# Reading the nanobody interface on a DUF721 domain

## The surface being covered

The binder lies across a patch where the polar face of a helix gives way to a short loop, a second, acidic helix end and the start of a hydrophobic strand. A separate loop near the target's C-terminus closes one side. The target is a DUF721 domain-containing protein from Actinomycetota, possibly one domain of a longer chain. The binder is a nanobody, a single antibody domain that reaches its target mostly through three loops, CDR1 to CDR3. Both chains were numbered sequentially from the first residue shown, so antibody numbering schemes do not apply.

Target sequence: MNREPEKINPNNNSLGINFKNSKKIENYITNSHYKWAEDVVAGPVLGDTLVVYVDNSRVKKIVQLDEQNLLINIEKNTKISLKNIDIQISNLKQ

Starting nanobody: DVQLVESGGGVVQPGGSLRLSCVASGYAVSLLLMGWYRQAPGKEREKVAHITNNGVLKYADSAKGRFTISRDESKNTVYLQMNSLRPEDTAAYYCRARPPLGLVYYWGQGTLVTVSS

Here is the predicted structure of the unmutated complex.
């Protein structure tokens, strides 16, 4: 049984995978009001950092402009506190 | 793998209507983030409409009030109803899907819509 620790204990990820928190945040972003929501893939939560994958530097810039608002809204809607977002450009095509 | 097949494109006069279909296989459409994109000659591909796994609908400004995205889970199909078509809507229309926690988008082959007299 994979009992995830509280979200304030990020180092337990080396002992298990916090898919629950990653799924909560992905679902929030996918269903959010952000116009860019369909242009990104919410990746894993690593410690206090959410990884977000984007296709290109233009989308990265758009997401960066919303970073502080996104952190606040993630906490409001999921109860998961994060310190920052790591936006990585990745090839998201088939 | 998700496979997407678009249909329903054609030639219509301005003011006409078309309904595009995107039949998905390999995954239930109720679990996918799905949307329609279009690309006119010489232009960048642009978003038209999206439907999320929870049924949230989002439209580009150019589509609001004229186009409707919908989903029929029994047919594993997403639709784009296009009304009040204008010559500016002439483009290849593509269906796109992303599964949950997926790092890739799946694209259909496209269906052509031409709006001209």
């Amino acid at each position: 049984m994979n009992r995830e620790p509280e979200k304030i204990n990020p180092n337990n990820n080396s002992l298990g995978i916090n898919f629950k928190n990653s799924k909560k945040i992905e679902n929030y972003i996918t269903n959010s009001h952000y116009k860019w929501a369909e242009d990104v893939v919410a990746g894993p939560v690593l410690g206090d950092t959410l990884v977000v994958y984007v296709d290109n530097s233009r989308v990265k810039k758009i997401v960066q402009l919303d970073e502080q608002n996104l952190l606040i809204n993630i906490e409001k809607n999921t109860k998961i506190s994060l310190k920052n977002i790591d936006i990585q450009i990745s090839n998201l095509k088939q | 793998d998700v496979q997407l097949v678009e249909s329903g494109g054609g030639v219509v006069q301005p003011g006409g209507s078309l309904r595009l279909s995107c039949v998905a296989s390999g995954y239930a459409v109720s679990l996918l983030l799905m949307g329609w994109y279009r690309q006119a000659p010489g232009k960048e591909r642009e978003k038209v409409a999206h439907i999320t796994n929870n049924g949230v609908l989002k439209y580009a400004d150019s589509a609001k009030g004229r186009f409707t995205i919908s989903r029929d889970e029994s047919k594993n199909t997403v639709y784009l109803q296009m009304n009040s078509l204008r010559p500016e809507d002439t483009a290849a229309y593509y269906c796109r899907a992303r599964p949950p926690l997926g790092l890739v988008y799946y694209w259909g082959q496209g269906t052509l819509v031409t709006v001209s007299s």

In the starting model, CDR2 of the binder lay along the target's helix. Its Asn53 hydrogen-bonded to target Asn27 and Asn31, and its Thr52, Asn54 and Val56 rested against Asn31. Binder Lys58 and the framework residue Lys47 both formed salt bridges with target Glu38. From CDR1, Leu33 sat against Thr30 and Glu38. CDR3 covered the rest, from Lys23 and Glu26 on the helix to Val41 on the strand and Leu92 in the far loop.

Every structure and every ranking here was computed by a model that predicts structures; nothing was measured at the bench. Each step was compared with the baseline, meaning the best-ranked design so far, and only a substitution that ranked higher was carried forward.

## CDR2 on the helix, CDR3 on the strand

The first step was N54F, in CDR2. Asn54 of the binder rested against target Asn31, close to Asn27. The substitution was predicted to be very harmful, and the baseline stayed as it was. The model gave no placement of Phe54 that could be trusted. A likely reason is that a large, greasy ring suited this polar, asparagine-lined surface poorly.

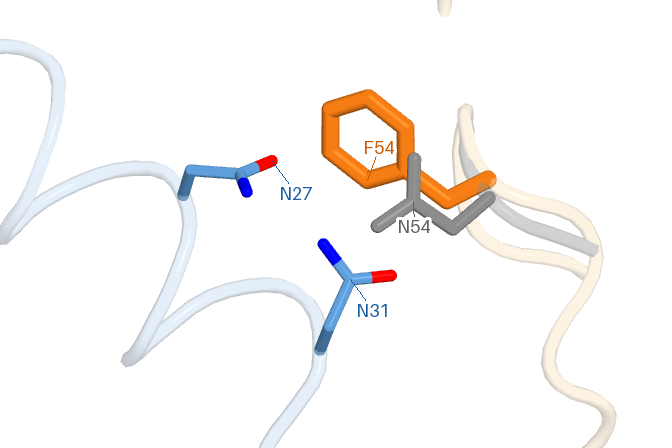
Binder substitution N54F laid onto the earlier design's pose, with the old side chain in gray, the new one in orange and target Asn27 and Asn31 in blue. These views use one predicted model apiece and draw its polar contacts as dashes; the description keeps to bonds found in a majority of the models.

The next step moved to CDR3 with G102V + Y105S. Gly102 made only slight contact with target Val41. Tyr105 did more: its side chain hydrogen-bonded to the backbone of Glu38 and lay against Leu92. Computed binding went down steeply, the pair was dropped, and no dependable pose came back for either new residue. Serine lacks the aromatic surface that had covered Leu92, which may have contributed, but the two changes were never separated.

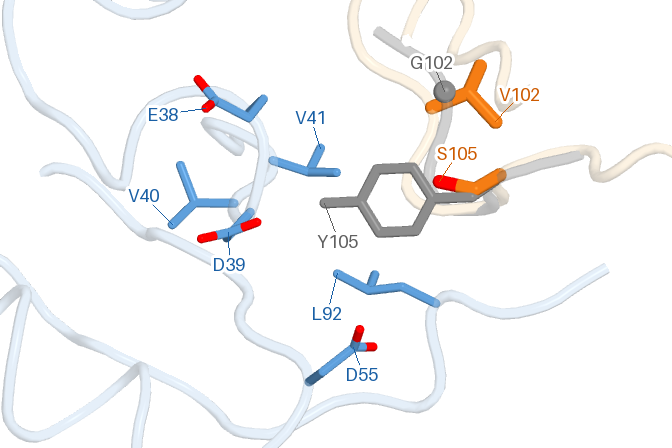
G102V and Y105S laid onto the earlier design's pose, near target residues Glu38, Asp39, Val40, Val41, Asp55 and Leu92.

Still in CDR3, P100K + L101T came next. Pro100 grazed target Glu26, while Leu101 covered part of Lys23 and Glu26 and hydrogen-bonded to Glu26 through its own backbone. This variant also ranked far lower than the baseline, which was kept, and its interface could not be modelled reliably. Threonine offers less hydrophobic surface than leucine, a possible cause, though the share owed to P100K is unknown.

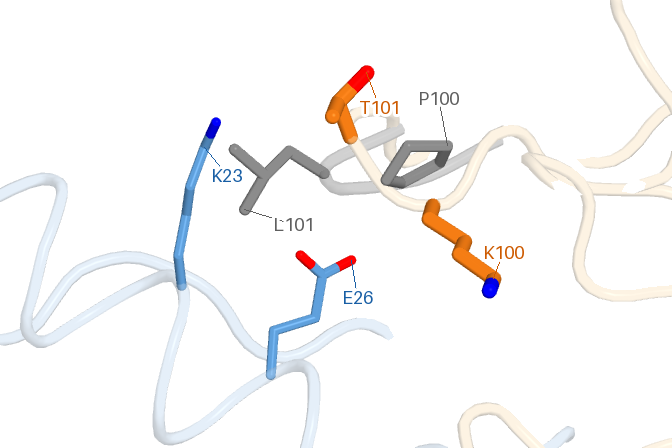
P100K and L101T laid onto the earlier design's pose, beside target Lys23 and Glu26.

## The polar rim: positions 54, 58 and 98

The following step returned to position 54 with N54E, again replacing the asparagine that rested against target Asn31. This substitution was predicted to be helpful and became part of the baseline. Glu54 kept the contact with Asn31 and added a hydrogen bond to Asn27. The likely reason is that its longer polar side chain could reach a second polar partner on the helix.

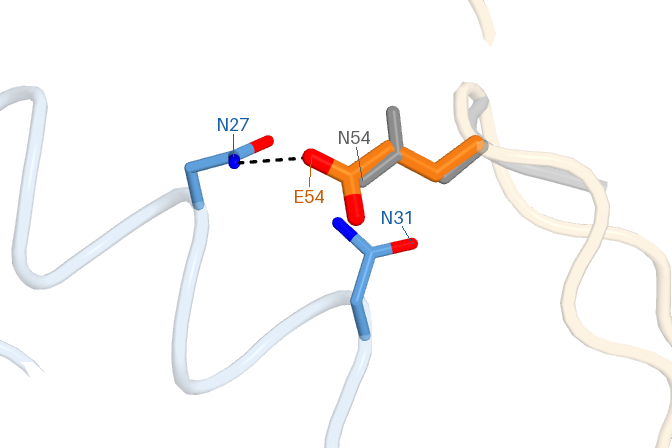
Binder substitution N54E beside target Asn27 and Asn31.

With Glu54 in place, K58R + G102F was tried. In this baseline, Lys58 formed a salt bridge with target Glu38, hydrogen-bonded to the backbone of Ser32 and Tyr34, and lay against His33. Gly102 still only brushed Val41. The double substitution ranked far below the baseline and was set aside, with no credible pose for either residue. Arginine preserves the positive charge at 58, so loss of charge cannot be the explanation. The ring added at 102 was the larger change in size, but the pair alone could not assign blame.

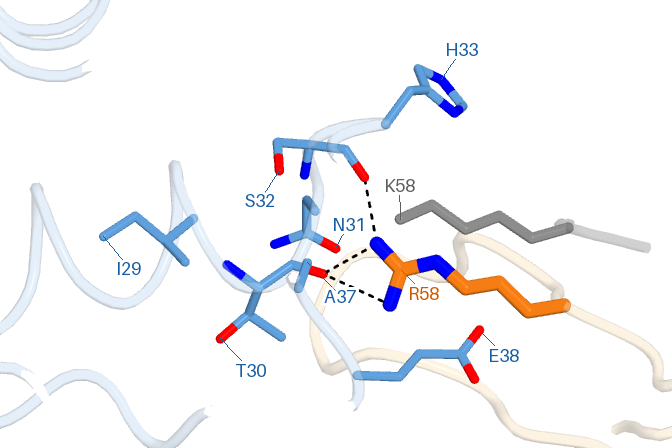
Binder substitution K58R among target residues Ile29, Thr30, Asn31, Ser32, His33, Ala37 and Glu38.

The next substitution was R98Y, in CDR3. Arg98 had bridged to target Glu26 in the starting model, but in the current baseline it hydrogen-bonded to the side chain of Thr30 and the backbone of Val40. Replacing it was predicted to be severely harmful, so Arg98 stayed. The model did not converge on a believable position for Tyr98. Tyrosine has no positive charge and fewer hydrogen-bonding groups than arginine, which probably left these polar partners poorly served.

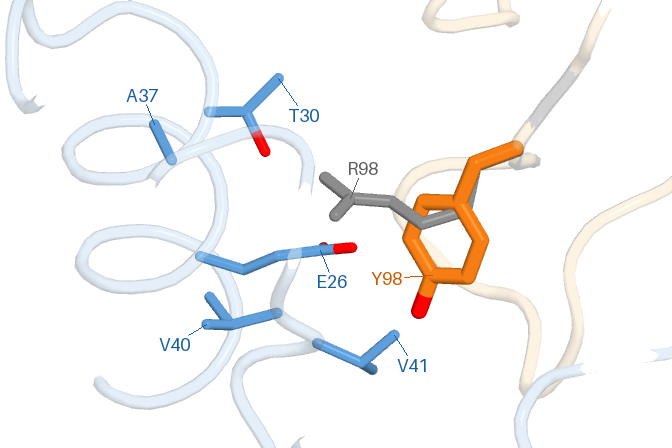
R98Y laid onto the earlier design's pose, near target residues Glu26, Thr30, Ala37, Val40 and Val41.

V56L + K58R then tested two CDR2 positions together. Val56 sat against target Asn31, and Lys58 held the contacts with Ser32, His33, Tyr34 and Glu38 described above. The pair ranked lower than the baseline, by a plain rather than a large margin, and was not kept. Leu56 still touched Asn31, and Arg58 kept its salt bridge with Glu38. However, Arg58 now hydrogen-bonded to the backbone of Thr30 and Ser32 and no longer reached Tyr34 or His33. Elsewhere, Arg98 lost its hydrogen bond to Thr30 and leaned on Val41, while Leu33 lost Glu38. Two bulkier side chains may have shifted their neighbours, though neither change was isolated.

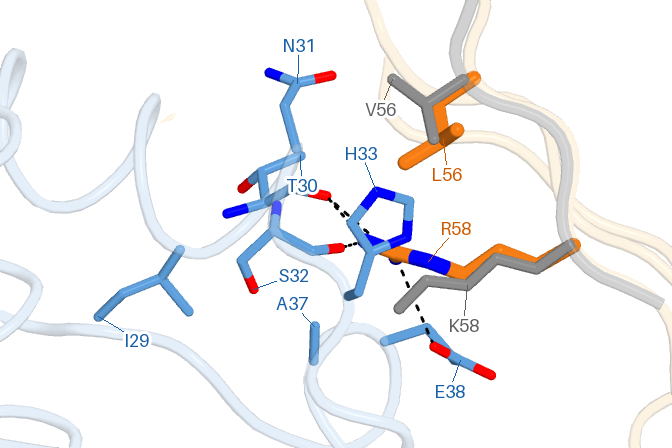
V56L and K58R near target residues Ile29, Thr30, Asn31, Ser32, His33, Ala37 and Glu38.

H50Y followed, also in CDR2, where His50 rested against target Glu38. Computed binding went down, again plainly, and histidine was retained. Tyr50 still touched Glu38, and binder Arg96 even gained a salt bridge with Asp39. Against that, Leu33 lost Glu38, Thr52 lost Thr30 and Lys58 lost His33. The larger side chain probably disturbed the surrounding fit more than it added.

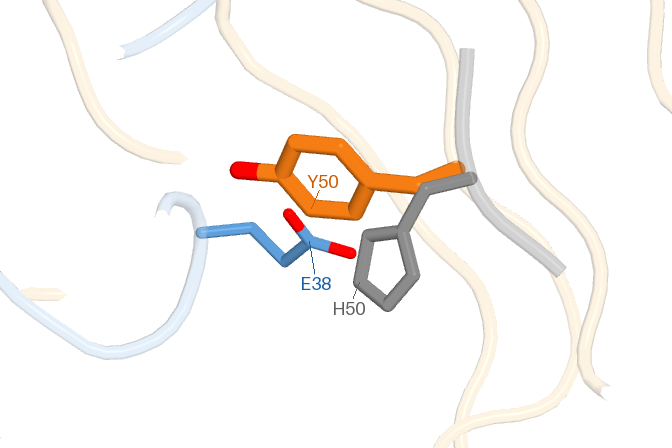
Binder substitution H50Y beside target Glu38.

## The CDR3 tip and its neighbours

The next step placed G102F on its own in the baseline. Gly102, with no side chain to offer, made only passing contact with target Val41. The result was a much lower rank, an unchanged baseline and no pose worth relying on. One plausible reading is that the loop, as it stood, had no room for so large a ring.

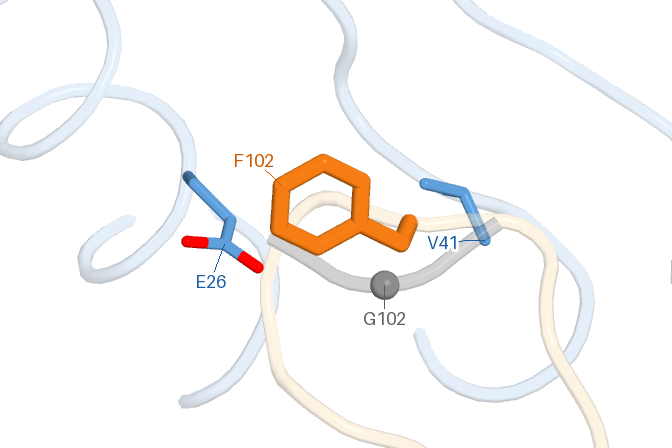
G102F laid onto the earlier design's pose, near target Glu26 and Val41.

G102F + V104G came after it. Gly102 was the same lightly placed residue, and Val104 lay against target Lys93 and Gln94. This pair was predicted to be very helpful, and both substitutions entered the baseline. Phe102 now reached Ile8, Ser22, Gly43 and Pro44, while Gly104 kept slight contacts with Val41, Leu92 and Gln94. Thr52 lost Asn31 and Lys58 lost His33, losses the model evidently outweighed. Because G102F alone had fared so badly in the same baseline, V104G appeared necessary to it, perhaps because glycine's small size relieved crowding. V104G was never tested alone.

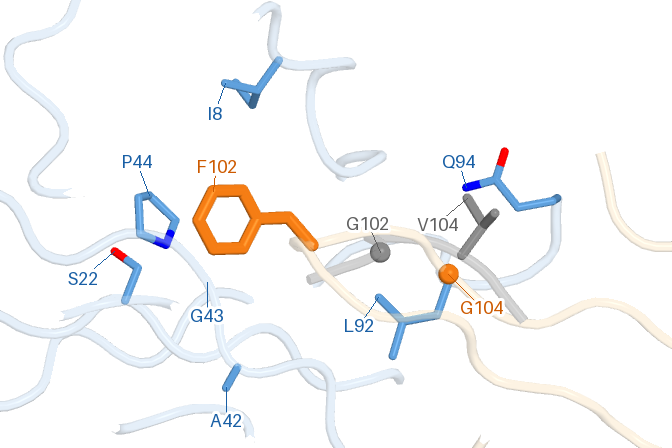
G102F and V104G, with the old binder laid onto the new pose, near target residues Ile8, Ser22, Ala42, Gly43, Pro44, Leu92 and Gln94.

Beside the new phenylalanine, L101Y was tried. Leu101 sat against target Lys23 and hydrogen-bonded through its backbone to Glu26. The substitution was predicted to be harmful, by a plain margin, and leucine remained. Tyr101 kept both interactions and added side-chain contact with Glu26, while Thr52 regained Asn31 and Lys58 regained His33. The listed contacts therefore do not explain the drop.

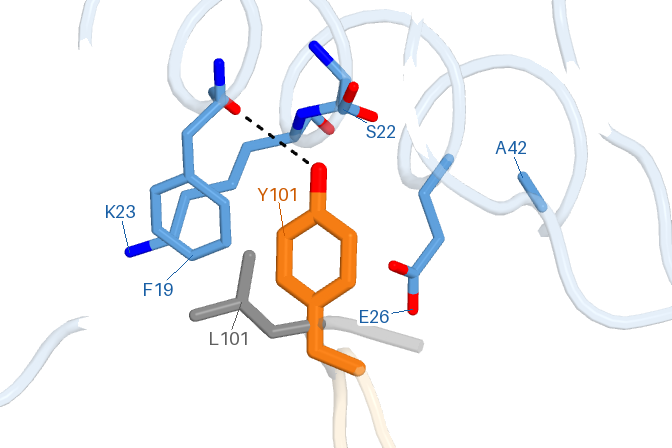
Binder substitution L101Y near target residues Phe19, Ser22, Lys23, Glu26 and Ala42.

R96K was a conservative exchange at the base of CDR3. Arg96 hydrogen-bonded through its side chain to the backbone of target Glu38. Despite the shared positive charge, the variant ranked far lower, and arginine stayed. Lys96 was modelled with the same hydrogen bond, so the contacts leave the size of the loss unexplained. Arginine's broader head, with more hydrogen-bonding groups, may have mattered.

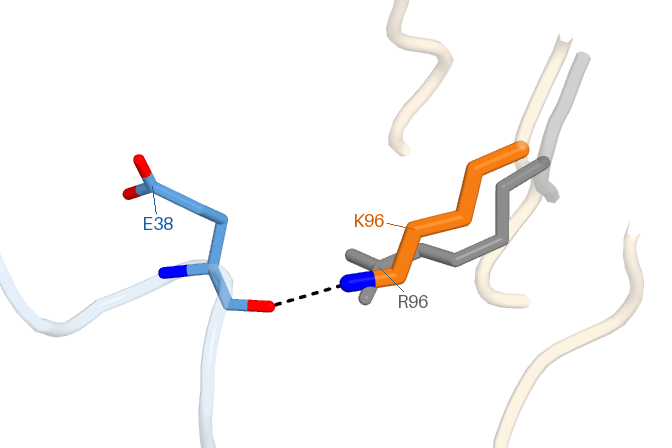
Binder substitution R96K beside target Glu38.

The next step combined L101F + Y106V. Leu101 had its contacts with target Lys23 and Glu26, and Tyr106 lay against Gln94. Computed binding fell sharply, neither change was adopted, and the predicted arrangement was too uncertain to interpret. Valine is much smaller than tyrosine and may have left Gln94 less covered, but the contribution of L101F cannot be separated.

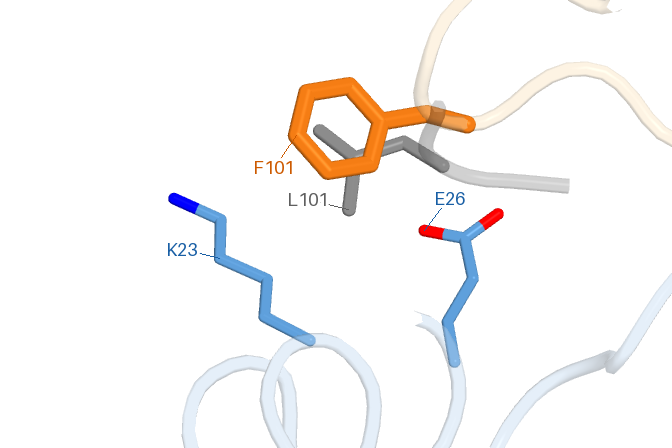
L101F laid onto the earlier design's pose, beside target Lys23 and Glu26.

## Both ends of the helix contact

V56T brought attention back to CDR2. In this baseline, Val56 made only faint contact with target Asn31. The substitution was nevertheless predicted to be strongly harmful, and valine was kept. Thr56 had no trustworthy placement. Threonine is close to valine in size but more polar, so lost hydrophobic character is a possible cause; so slight a contact does not account for so large a fall.

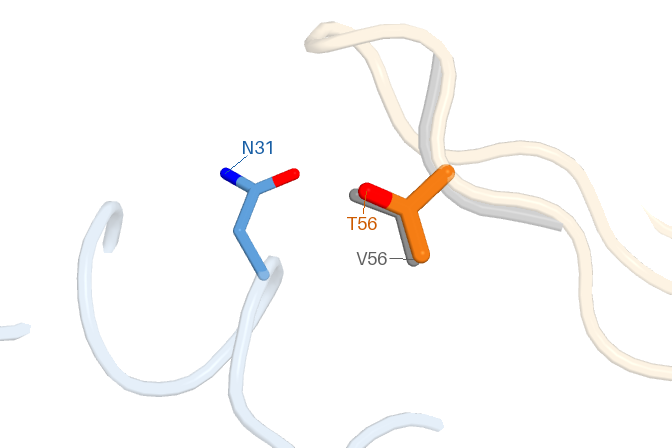
V56T laid onto the earlier design's pose, beside target Asn31.

E54D + R98H changed two polar residues at once. Glu54 hydrogen-bonded to target Asn27 and touched Asn31. Arg98 hydrogen-bonded to the side chain of Thr30 and to the backbone of Ala37 and Val40. The pair ranked far beneath the baseline, which did not change, and no firm pose emerged. Both replacements are shorter than the residues they replaced, so reach may have been lost at either site or at both.

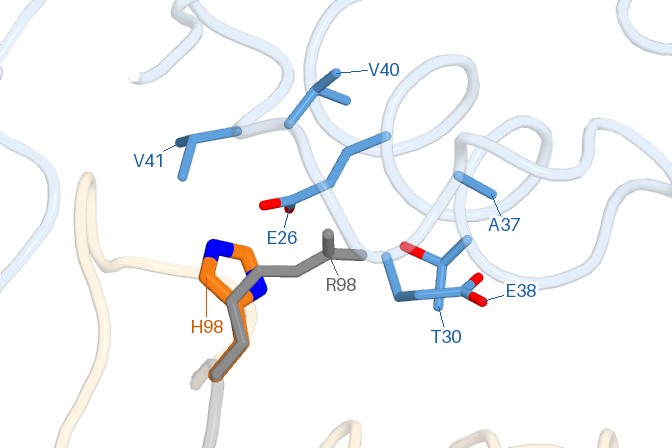
R98H laid onto the earlier design's pose, near target residues Glu26, Thr30, Ala37, Glu38, Val40 and Val41.

L33H + G104T paired CDR1 with CDR3. Leu33 rested against target Thr30 and Glu38, and Gly104 lightly met Val41, Leu92 and Gln94. This combination, too, was predicted to be very harmful; the baseline held, and the model could not place the new residues with assurance. Histidine is more polar than leucine, and threonine adds bulk where glycine had none. Either could have contributed.

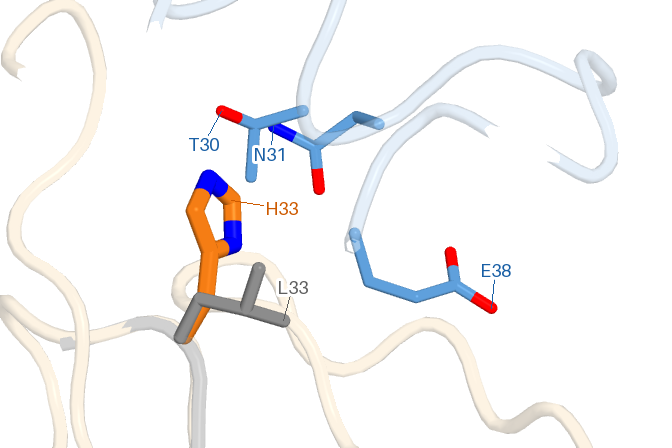
L33H laid onto the earlier design's pose, near target residues Thr30, Asn31 and Glu38.

## Positions 102, 104 and 105 against the strand

F102G restored the original glycine at 102 while leaving Gly104 in place. Phe102 had been covering target Ile8, Ser22, Gly43 and Pro44. The reversal ranked far lower, and phenylalanine stayed. No reliable pose was found for Gly102. Removing the whole aromatic side chain probably gave up hydrophobic contact that this form of the loop depended on.

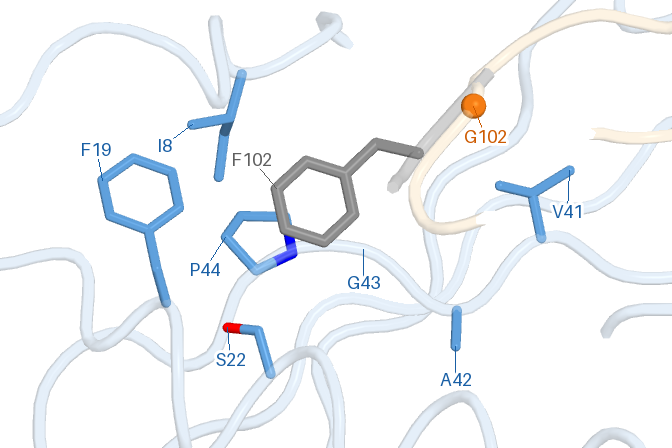
Binder substitution F102G near target residues Ile8, Phe19, Ser22, Val41, Ala42, Gly43 and Pro44.

G104D then altered the neighbouring glycine, which made slight contacts with target Val41, Leu92 and Gln94. It was predicted to be severely harmful, leaving Gly104 in the baseline, and the model offered no secure position for Asp104. Aspartate brings both bulk and negative charge, an unlikely match for a spot beside Val41 and Leu92.

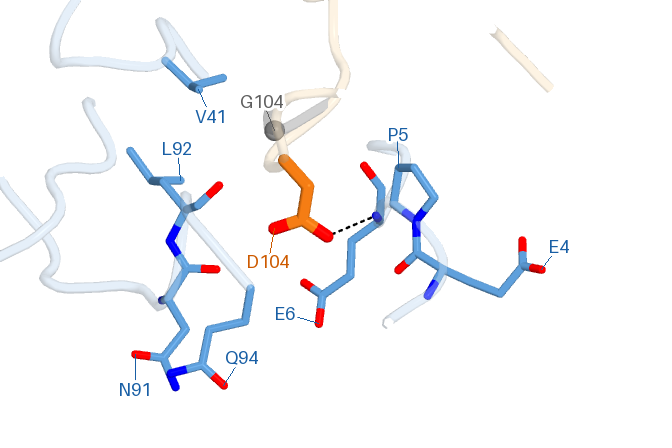
Binder substitution G104D near target residues Glu4, Pro5, Glu6, Val41, Asn91, Leu92 and Gln94.

Y105F removed only a hydroxyl group. Tyr105 had hydrogen-bonded through its side chain to the backbone of target Glu38, Asp39 and Val40, lain against Val41 and Leu92, and paired backbone to backbone with Leu92 and Gln94. The substitution ranked higher and was carried forward. Phe105 gave up the side-chain hydrogen bonds but kept the backbone pairing and the contacts with Val41 and Leu92, and it also touched Asp39. Val56 regained Asn31. A less polar ring may simply have suited Val41 and Leu92 better.

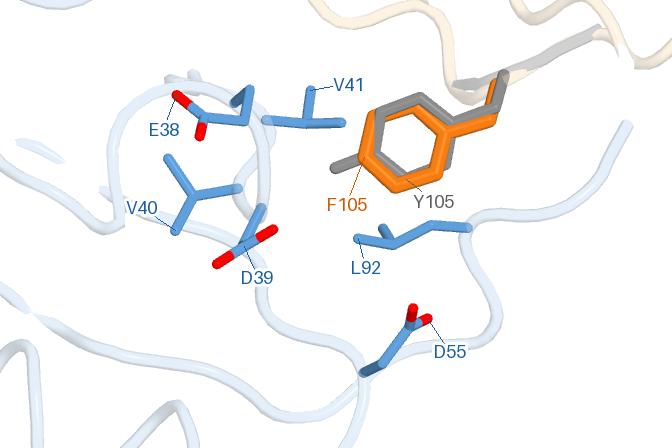
Binder substitution Y105F near target residues Glu38, Asp39, Val40, Val41, Asp55 and Leu92.

## The resulting interface

The overall best design was this last baseline, which combined N54E, G102F, V104G and Y105F. It ranked far above the starting nanobody, and its interface was modelled with confidence. In it, Phe102 reached target Ile17, Phe19, Ser22, Gly43 and Pro44.

Final nanobody: DVQLVESGGGVVQPGGSLRLSCVASGYAVSLLLMGWYRQAPGKEREKVAHITNEGVLKYADSAKGRFTISRDESKNTVYLQMNSLRPEDTAAYYCRARPPLFLGFYWGQGTLVTVSS

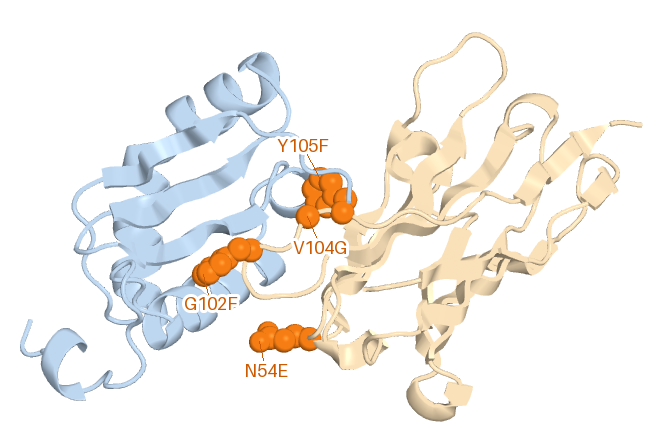
The whole final complex, with the target in pale blue, the binder in pale orange and the side chains that differ from the start shown as orange spheres.

## What this target wants from a binder

The predictions favored a polar CDR2 facing the helix and an aromatic CDR3 facing the strand. At binder position 54, a polar side chain long enough to meet Asn27 and Asn31 was preferred: glutamate ranked above asparagine, and phenylalanine far below it. Shortening to aspartate was tested only alongside R98H, so that lesson stays tentative.

Around target Glu38, the predictions favored keeping His50, Lys58 and Arg96. Lysine did not substitute well for Arg96, and arginine at 58 was tried only in losing pairs. Arg98 also looked important: tyrosine there was strongly disfavored, and histidine failed as part of a pair. Val56 was best left alone, since threonine cost far more than its small contact would suggest.

In CDR3, the strongest computed gain came from a large aromatic residue at 102 with glycine at 104. The two should be treated as a unit: phenylalanine beside Val104 fared badly, and so did glycine at both positions. Aspartate at 104 was disfavored, and threonine there failed only in company with L33H. At 105, the predictions favored an aromatic ring without a hydroxyl against Val41 and Leu92. Leucine remained the preferred residue at 101, though only tyrosine was tested there alone.

The main things to avoid, on this computed evidence, were greasy bulk over the helix asparagines, bulk or charge at 104 beside Phe102, and the loss of Arg96 or Arg98.